Changes to a minibinder against a PadR family transcriptional regulator

A phenylalanine in a loop of the target stands out at this site, lying within reach of both helices of the binder. The target is a PadR family transcriptional regulator from Gammaproteobacteria, and the binder is a two-helix miniprotein of 68 residues.

Target sequence: MKKRENKTKYAVLGMLSFAPKSGYEISQMIKNSTAFFWSESDGQIYPILKKLHKENLVTLNIEKTSGKHAKKTYSITKDGKKILIDWLEKTPTTYNLRNEFLLQFFFGRNISCRKNIEKIKEYQIMLRQQLKLFDSFEPEIYKKSKSPIYHVLSLAYGQQSMKAEIAWCTYAIQKLSEKKDV

Starting binder: GGSSSEALDEALALLKEMEEVAEKLVKRREKSSGSSSSSVRSFRRFAQKMIKRAQGFIDFFLFFLNES

Computed backbone of the complex, before any changes:
Amino acid sequence: MKKRENKTKYAVLGMLSFAPKSGYEISQMIKNSTAFFWSESDGQIYPILKKLHKENLVTLNIEKTSGKHAKKTYSITKDGKKILIDWLEKTPTTYNLRNEFLLQFFFGRNISCRKNIEKIKEYQIMLRQQLKLFDSFEPEIYKKSKSPIYHVLSLAYGQQSMKAEIAWCTYAIQKLSEKKDV
Amino acid sequence: GGSSSEALDEALALLKEMEEVAEKLVKRREKSSGSSSSSVRSFRRFAQKMIKRAQGFIDFFLFFLNES
């Protein structure tokens, strides 16, 4: 299995393109953002930062704080931004549509129709809750982001995907219920 | 407009609501005849993963919004 390092370095450079950040801040942002895209561990972030620094793609600024040990802040360099832009201009190298729920549903004949409907209903309820959360952030992105269109559209991708799945749940429940009546 | 504190309060309330809904669905499965303990555990794990993703989303946007 290929290492995730190839994509993680671009995520690190992307986070730093917004503003200088500590290694801890970068680690938290990437860990949390991978809830939508992919996962990465904290242990992998610091070796990546060290390599990026050695390659002059980021700089490290060490700043003393009152009564505390030094604050380490990373900043993207001109060369680091060129690497990021070159990557952004490329077509993604992978296209994975893995969906365990759909895989299970494809084999749904092996359990009762009632159990299939119950699973779909539970999934739909959880999707509706998650959609409410996504909707709550849209106004804040407009108010706070300096380049909101890319963040709003990324949020909209999640919102529209969940709306489509919710609609499919309604359709599937209806069709399965009609089958029972026949 | 609205402050990041107001958005945080709303997001935390919605996350709590999501946790409560998930727990209600777990209890419904526990009461359902024919449900195995393995089936209940697998649904709880699935719901917990969705909640962790929602928490990660909250944390991501809070860090991002505070940095901008």
């Amino acid at each position: 299995m290929k290492k995730r390092e190839n994509k993680t370095k671009y995520a690190v450079l992307g986070m730093l393109s917004f503003a200088p950040k500590s290694g801890y801040e970068i680690s938290q942002m990437i860990k949390n953002s991978t809830a939508f895209f992919w996962s990465e561990s904290d242990g992998q972030i610091y070796p990546i930062l060290k390599k990026l620094h050695k390659e002059n793609l980021v700089t490290l600024n060490i700043e003393k704080t009152s009564g505390k040990h030094a604050k380490k802040t990373y900043s993207i360099t001109k060369d680091g931004k060129k690497i990021l832009i070159d990557w952004l201009e490329k077509t993604p190298t992978t296209y994975n549509l893995r969906n365990e729920f759909l895989l299970q549903f494809f084999f749904g004949r092996n359990i009762s129709c009632r159990k299939n409907i119950e699973k779909i209903k539970e999934y739909q309820i959880m999707l509706r809750q998650q959609l409410k959360l996504f909707d709550s952030f849209e106004p804040e992105i407009y108010k706070k982001s300096k380049s909101p269109i890319y963040h709003v559209l990324s949020l909209a991708y999640g919102q529209q995907s969940m709306k489509a799945e919710i609609a499919w749940c309604t359709y599937a429940i209806q069709k399965l219920s009609e089958k029972k009546d026949v | 407009g609205g402050s990041s504190s107001e958005a945080l309060d709303e997001a935390l309330a919605l996350l709590k609501e999501m946790e409560e809904v998930a727990e209600k669905l777990v209890k419904r499965r526990e009461k359902s005849s024919g449900s195995s303990s393995s089936s209940v555990r697998s649904f709880r794990r699935f719901a917990q993963k969705m909640i962790k993703r929602a928490q990660g989303f909250i944390d991501f946007f809070l860090f991002f919004l505070n940095e901008s």

That phenylalanine is target F137. In the starting design, binder helix 1 ran along the target from K144 to E122, and helix 2 ran back past target M126, L133 and F137 toward F18 and K21. Every structure and every effect on binding described here is a model's prediction, and none was measured. Each variant was made from, and compared with, the best design at the time, called the parent sequence.

Variant 1. A7S+R53K+A54S gave a predicted gain. On binder helix 2, A54 had only grazed target L133, whereas S54 hydrogen bonded to target Q130. K53 had less contact with target A35 than the arginine did, S7 lay against target E140 as the alanine had, and binder A11 lost its contact with target F137. A small hydroxyl paired with a glutamine amide is a plausible source of the gain, though the changes were not separated. All three entered the parent sequence.

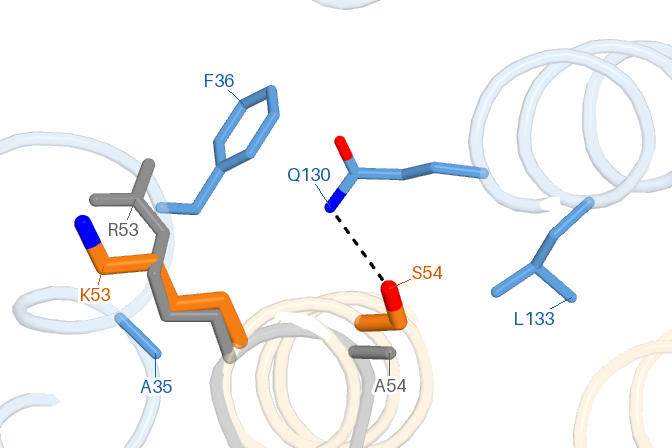
R53K+A54S near target A35, Q130 and L133, with old side chains in gray, new ones in orange and target residues in blue. Throughout, dashed lines are the polar contacts of just the one model drawn; the discussion ignores those that don't recur across predictions.

Variant 2. L65F was predicted to be neutral. Near the end of binder helix 2, the leucine had rested on target E140, I141, K144 and S145. The ring kept K144 and S145 and reached target H151, but left the other two. The exchange apparently came out even, and the leucine stayed.

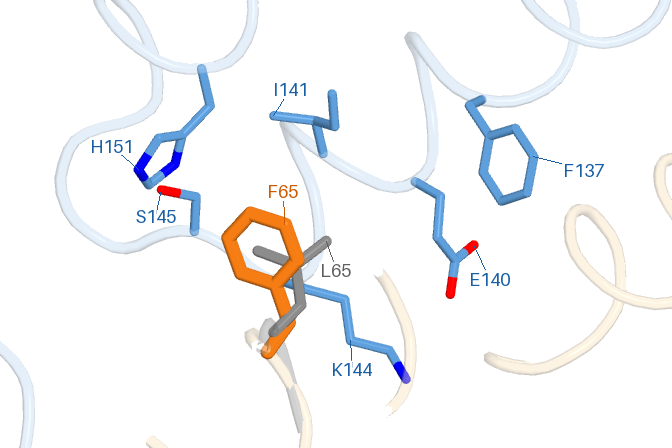
L65F with target E140, I141, K144, S145 and H151.

Variant 3. F43L+A47V+F63W left computed binding about the same. All three sit on binder helix 2. L43 lay on target E122 as the phenylalanine had, V47 firmed up a faint contact with target M126, and W63 kept target M29 while exchanging E25 for K21. Neighboring binder residues F64, L65 and N66 each lost a contact, which may have offset any benefit. The parent sequence was unchanged.

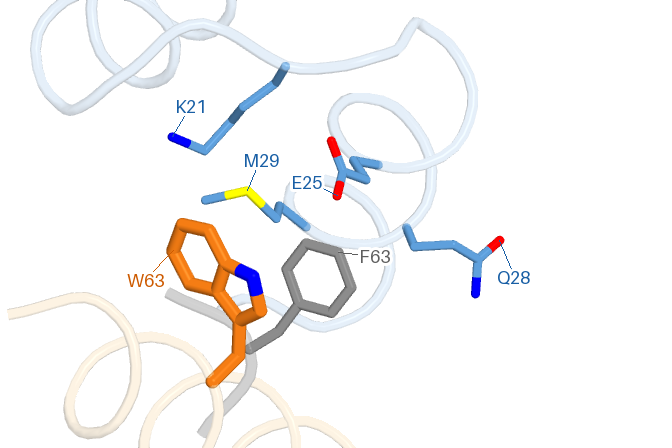
F63W with target K21, E25, Q28 and M29.

Variant 4. With G1Y+L15I+S54Y, predicted affinity fell sharply. The binder could not be placed reliably, so the new contacts are unknown. In the parent sequence, G1 had no lasting contact and L15 only brushed target L133, while S54 held the hydrogen bond to target Q130. A tyrosine may be too large for that spot, but the other changes could have contributed. None was kept.

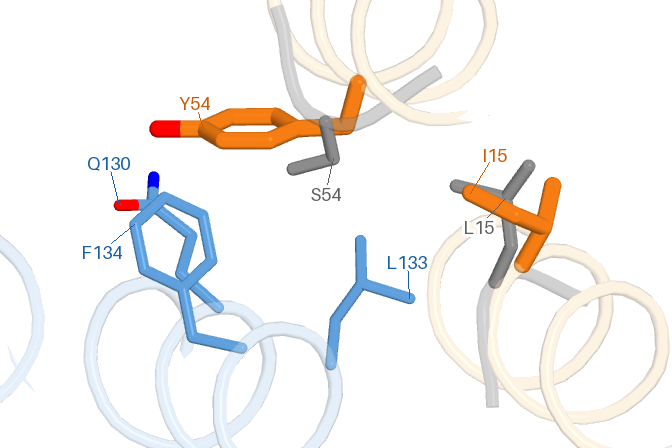
S54Y+L15I with target Q130, L133 and F134.

Variant 5. S7F+L25W+S54Y also brought a large predicted loss and was dropped. Again there was no trustworthy model of the complex. Large rings replaced binder S7 beside target E140, L25 against target E122, I125 and M126, and S54 at target Q130. Sharing S54Y with variant 4 strengthens the suspicion that position 54 needs to be small, although crowding at the other two is also possible.

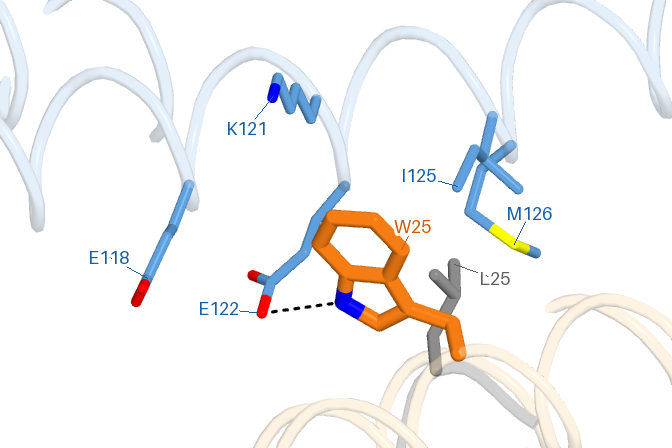
L25W with target E122, I125 and M126.

Variant 6. Computed binding went up with S37P+F43L+F61E. On binder helix 2, F61 had lain against target F137 and I141. The glutamate kept the F137 contact and hydrogen bonded to target H151, suggesting that this spot suits a carbon stem with a polar tip. L43 stayed on target E122, and position 37 remained clear of the target. Elsewhere, binder A11, F60 and L65 picked up target F137, F36 and H151, respectively. The gain belongs to the three changes together, and all were carried forward.

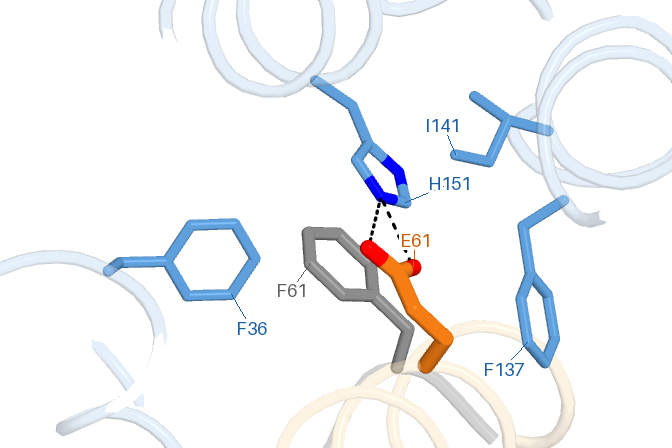
F61E with target F36, F137, I141 and H151.

Variant 7. L43E+E61Y+S68E was predicted to be strongly deleterious. No dependable binding arrangement emerged, so only the old contacts offer clues. Binder L43 had touched target E122, which a glutamate could repel, and Y61 removed the carboxylate that bonded to target H151. The terminal S68 had no consistent partner. Since phenylalanine had fitted at 61 earlier, a ring there is an incomplete explanation. The variant was discarded.

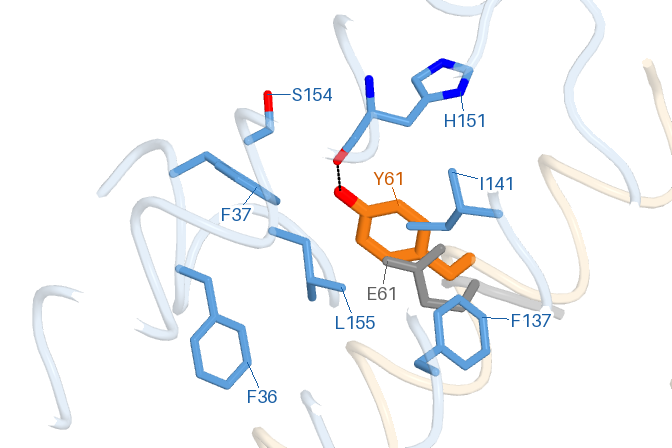
E61Y with target F36, F137, I141, H151 and L155.

Variant 8. L15E+L65I+E67N was expected to hurt badly and was not kept. Binder L65 had spanned target E140, I141, K144, S145 and H151, but the isoleucine, branched closer to the backbone, reached only E140 and K144. N67 gave up the salt bridge from E67 to target K21. On helix 1, E15 lost the leucine's light touch on target L133 and put a charge into a nonpolar neighborhood. Any of these could have mattered.

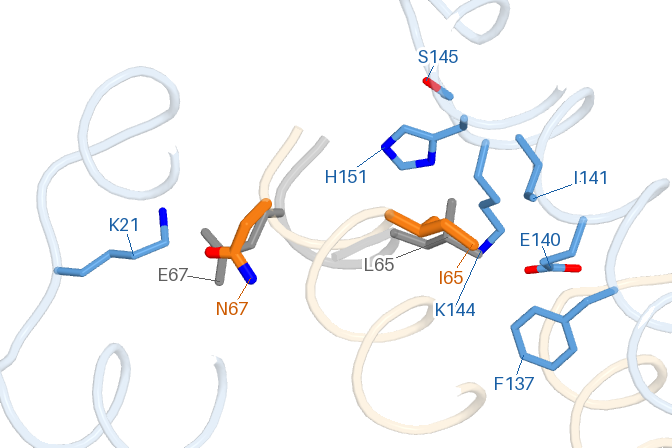
L65I+E67N with target K21, E140, I141, K144 and H151.

Variant 9. Predicted affinity fell with S3I+L25F+L62V. Near the binder's N terminus, I3 settled against target F137 and E140, which the serine had scarcely reached, and binder S4 gained hydrogen bonds to E140. F25 had the same partners as the leucine: target E122, I125 and M126. However, the shorter V62 lost target F137, and binder V21 and L65 lost target Q129 and H151, respectively. With gains and losses mixed, the contacts give no clear cause. The parent sequence stood.

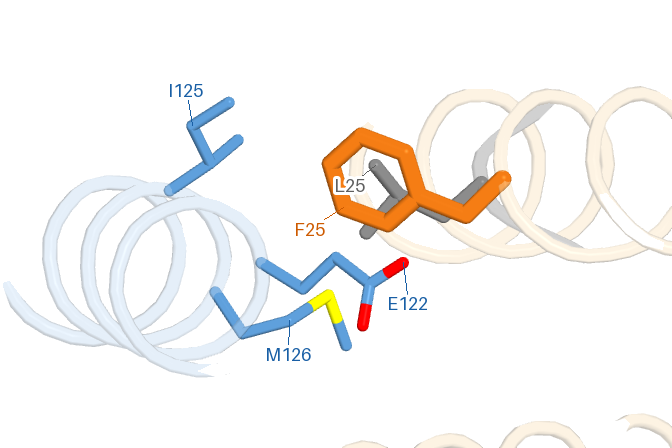
L25F with target E122, I125 and M126.

Variant 10. R29Y+L43K+F46V produced a large predicted loss. Replacing R29 on binder helix 1 removed its salt bridge to target E122, and K43 formed one from helix 2 instead. V46 no longer reached target Y123, where the phenylalanine had rested. Other contacts also went, including the bond from binder S54 to target Q130, which suggests that helix 2 had shifted. The replacement salt bridge was not enough, and the changes were dropped.

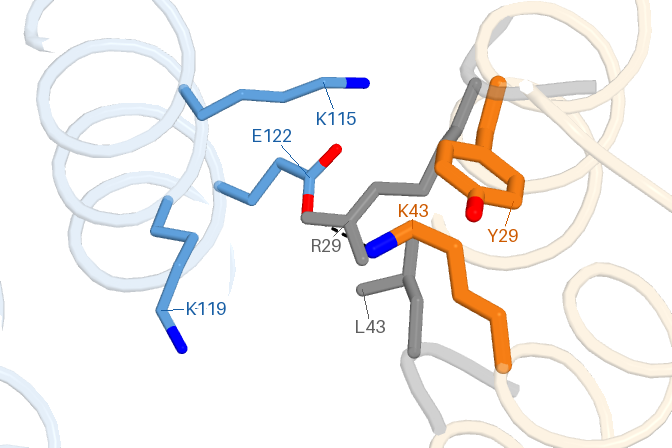
R29Y+L43K with target K115, K119 and E122.

Variant 11. F63W on its own was predicted to be beneficial. In this parent sequence, binder F63 only skimmed target Q28, M29 and N32. The broader indole lay against target F18, K21 and M29, probably covering their nonpolar surfaces better. Binder S7 also gained target F137 and a hydrogen bond to the backbone of target S136, while binder L62, F64 and L65 each shed a contact. In neutral variant 3, W63 had different companions and did not pack against F18, so its value may depend on context. It joined the parent sequence.

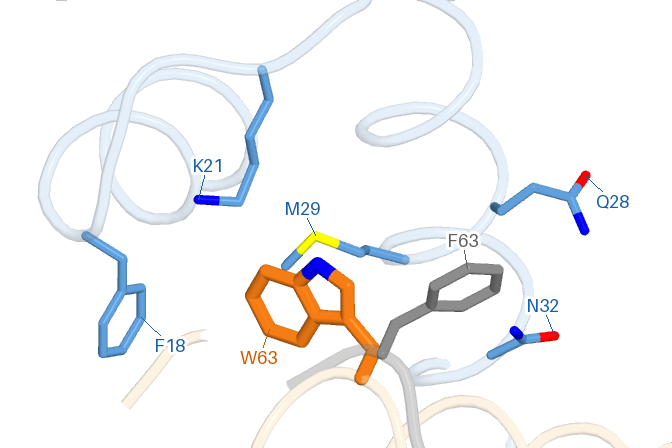
F63W with target F18, K21, Q28, M29 and N32.

Variant 12. Computed binding dropped steeply with G56I+F57W+D59S. On binder helix 2, F57 had nestled among target F36, L133, F134, F137 and L155. Tryptophan lost L133 and F137, suggesting a poorer fit in this hydrophobic pocket. I56 pressed on target N32, which the glycine had hardly met, and S59 remained as marginal to N32 as the aspartate. The pocket is a likely cause, though it was not tested alone. Nothing was retained.

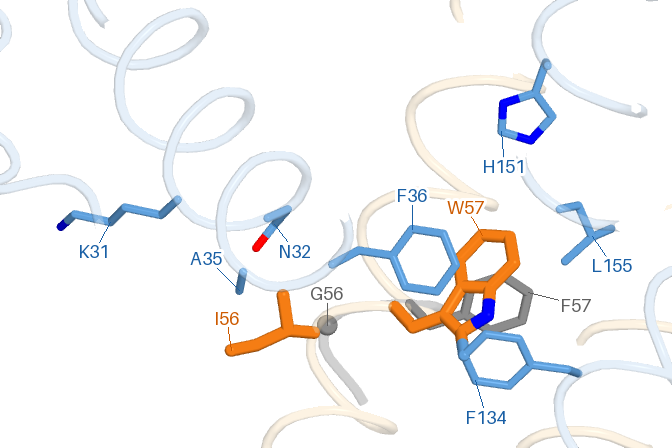
F57W+G56I with target N32, F36, F134 and L155.

Variant 13. D59N alone gave a predicted loss. On binder helix 2, the asparagine made fuller contact with target N32 than the aspartate had, so the contacts do not explain the result. The negative charge may be useful in some way they do not show. D59 stayed.

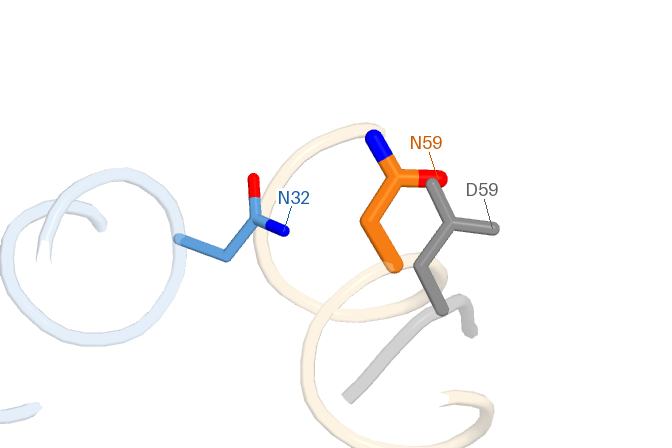
D59N beside target N32.

Variant 14. E17Q+F57Y+S68D was expected to hurt, and the parent sequence was kept. On binder helix 1, E17 had formed a salt bridge with target K132 and a hydrogen bond with target Q129, and the uncharged glutamine made neither. D68 lost the serine's hydrogen bond to target S145. Y57 preserved all the phenylalanine's partners, though its hydroxyl may be unwelcome among them. The lost polar contacts are the most visible explanation.

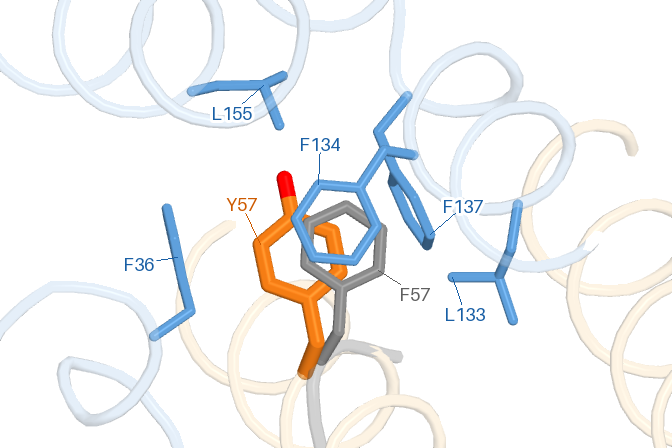
F57Y with target F36, L133, F134, F137 and L155.

Variant 15. Predicted affinity declined with S4Q+W63F+S68P. Back at phenylalanine, binder position 63 touched target E25 and M29 but lost F18 and K21, consistent with variant 11. P68 exchanged the bond to target S145 for a backbone hydrogen bond to target K146, and position 4 remained peripheral. Binder S7 also moved from target S136 and F137 to E140. The changes were set aside.

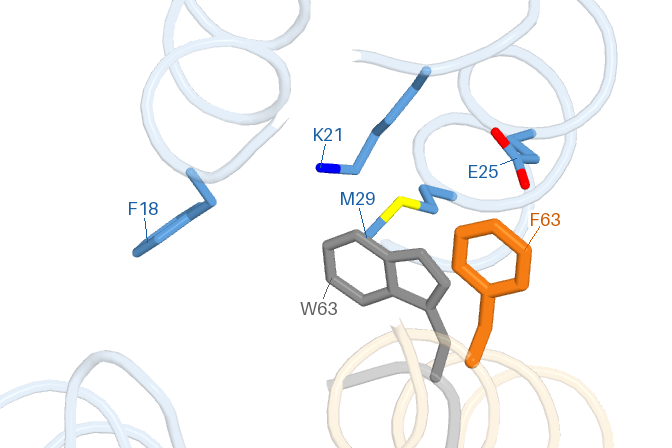
W63F with target F18, K21, E25 and M29.

Variant 16. R29V+G56S+E67K was predicted to be highly deleterious. Binder V29 could not keep the salt bridge to target E122, and S56 added contact with target N32. Binder E67 had paired with target K21 while sitting near the like charge of target E25, and K67 paired with E25 instead. That seemingly favorable switch did not rescue the variant, which was dropped. As in variant 10, removing R29 accompanied a large loss.

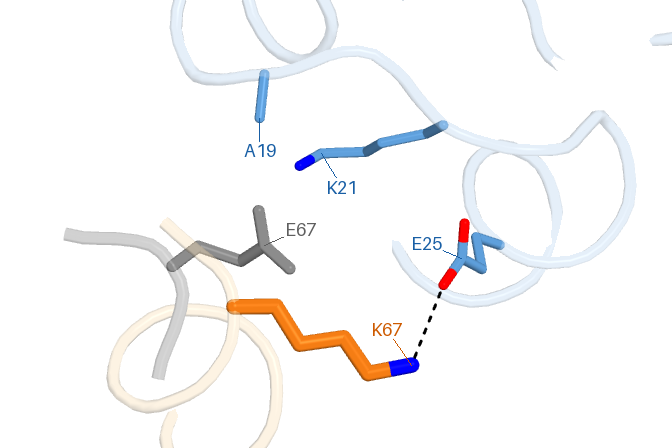
E67K with target A19, K21 and E25.

Variant 17. With G56N alone, computed binding went down. The glycine on binder helix 2 had just grazed target N32, while the asparagine lay against target A35. Farther away, binder S7 traded target S136 and F137 for E140, and binder L15 left target L133. A side chain here may nudge the whole binder, which would also fit the losses in the variants carrying I56 and S56. The glycine stayed.

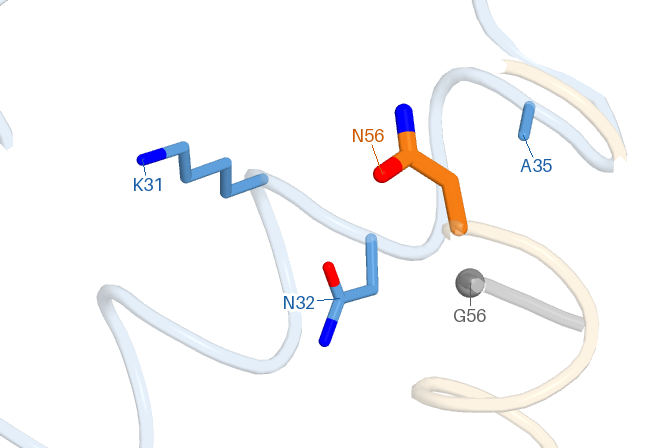
G56N with target K31, N32 and A35.

Variant 18. K53R+F60Q+E61L led to a large predicted loss and was not adopted. Binder F60 had covered target M15, M29, N32, S33 and H151, and glutamine kept only M29. L61 lay on target F137 and I141 but could not make the glutamate's hydrogen bonds to target Y142 and H151. R53 lost the lysine's faint contacts. Giving up both a broad aromatic contact and the polar bonds beside it probably explains the result, though their shares are unknown.

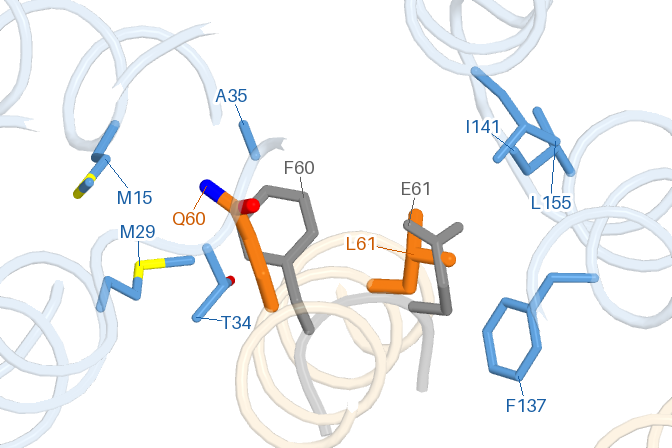
F60Q+E61L with target M15, M29, F137 and I141.

The best design was variant 11, carrying A7S+S37P+F43L+R53K+A54S+F61E+F63W. Its interface was modelled with confidence, and its predicted binding was far better than that of the starting design.

Final binder: GGSSSESLDEALALLKEMEEVAEKLVKRREKSSGSSPSSVRSLRRFAQKMIKKSQGFIDFELWFLNES

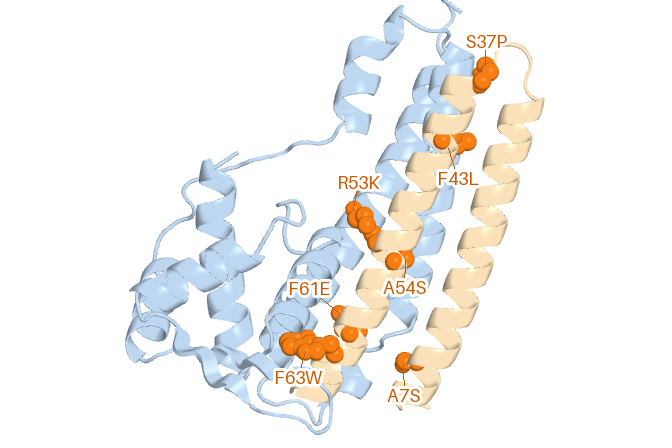
The whole final complex, with the target in pale blue, the binder in pale orange and side chains that differ from the start as orange spheres.

The predictions favor a nonpolar center on binder helix 2. F57 fills the pocket formed by target F36, L133, F134, F137 and L155, with I58 beside it, and F60 spreads across target M15, M29 and H151. Tryptophan at binder 63, against target F18, K21 and M29, is the only gain traced to a single change. Binder M18, L25 and M50 cover target M126, F46 meets target Y123, and position 65 accepts leucine or phenylalanine.

Around that center, the predictions favor matched polar partners: binder S54 for target Q130, E61 for Y142 and H151, E17 for Q129 and K132, R29 for E122, and E67 for K21. These preferences are less certain because they come from combined changes.

Single changes argue against asparagine at binder 56 or 59, where glycine and aspartate did better. Combined changes caution against tyrosine at 54, larger rings at 57, smaller side chains at 46 or 60, and removing the charge at 17 or 29. Added contact alone was a poor guide, since several variants touched more of the target at a changed position and still lost predicted affinity.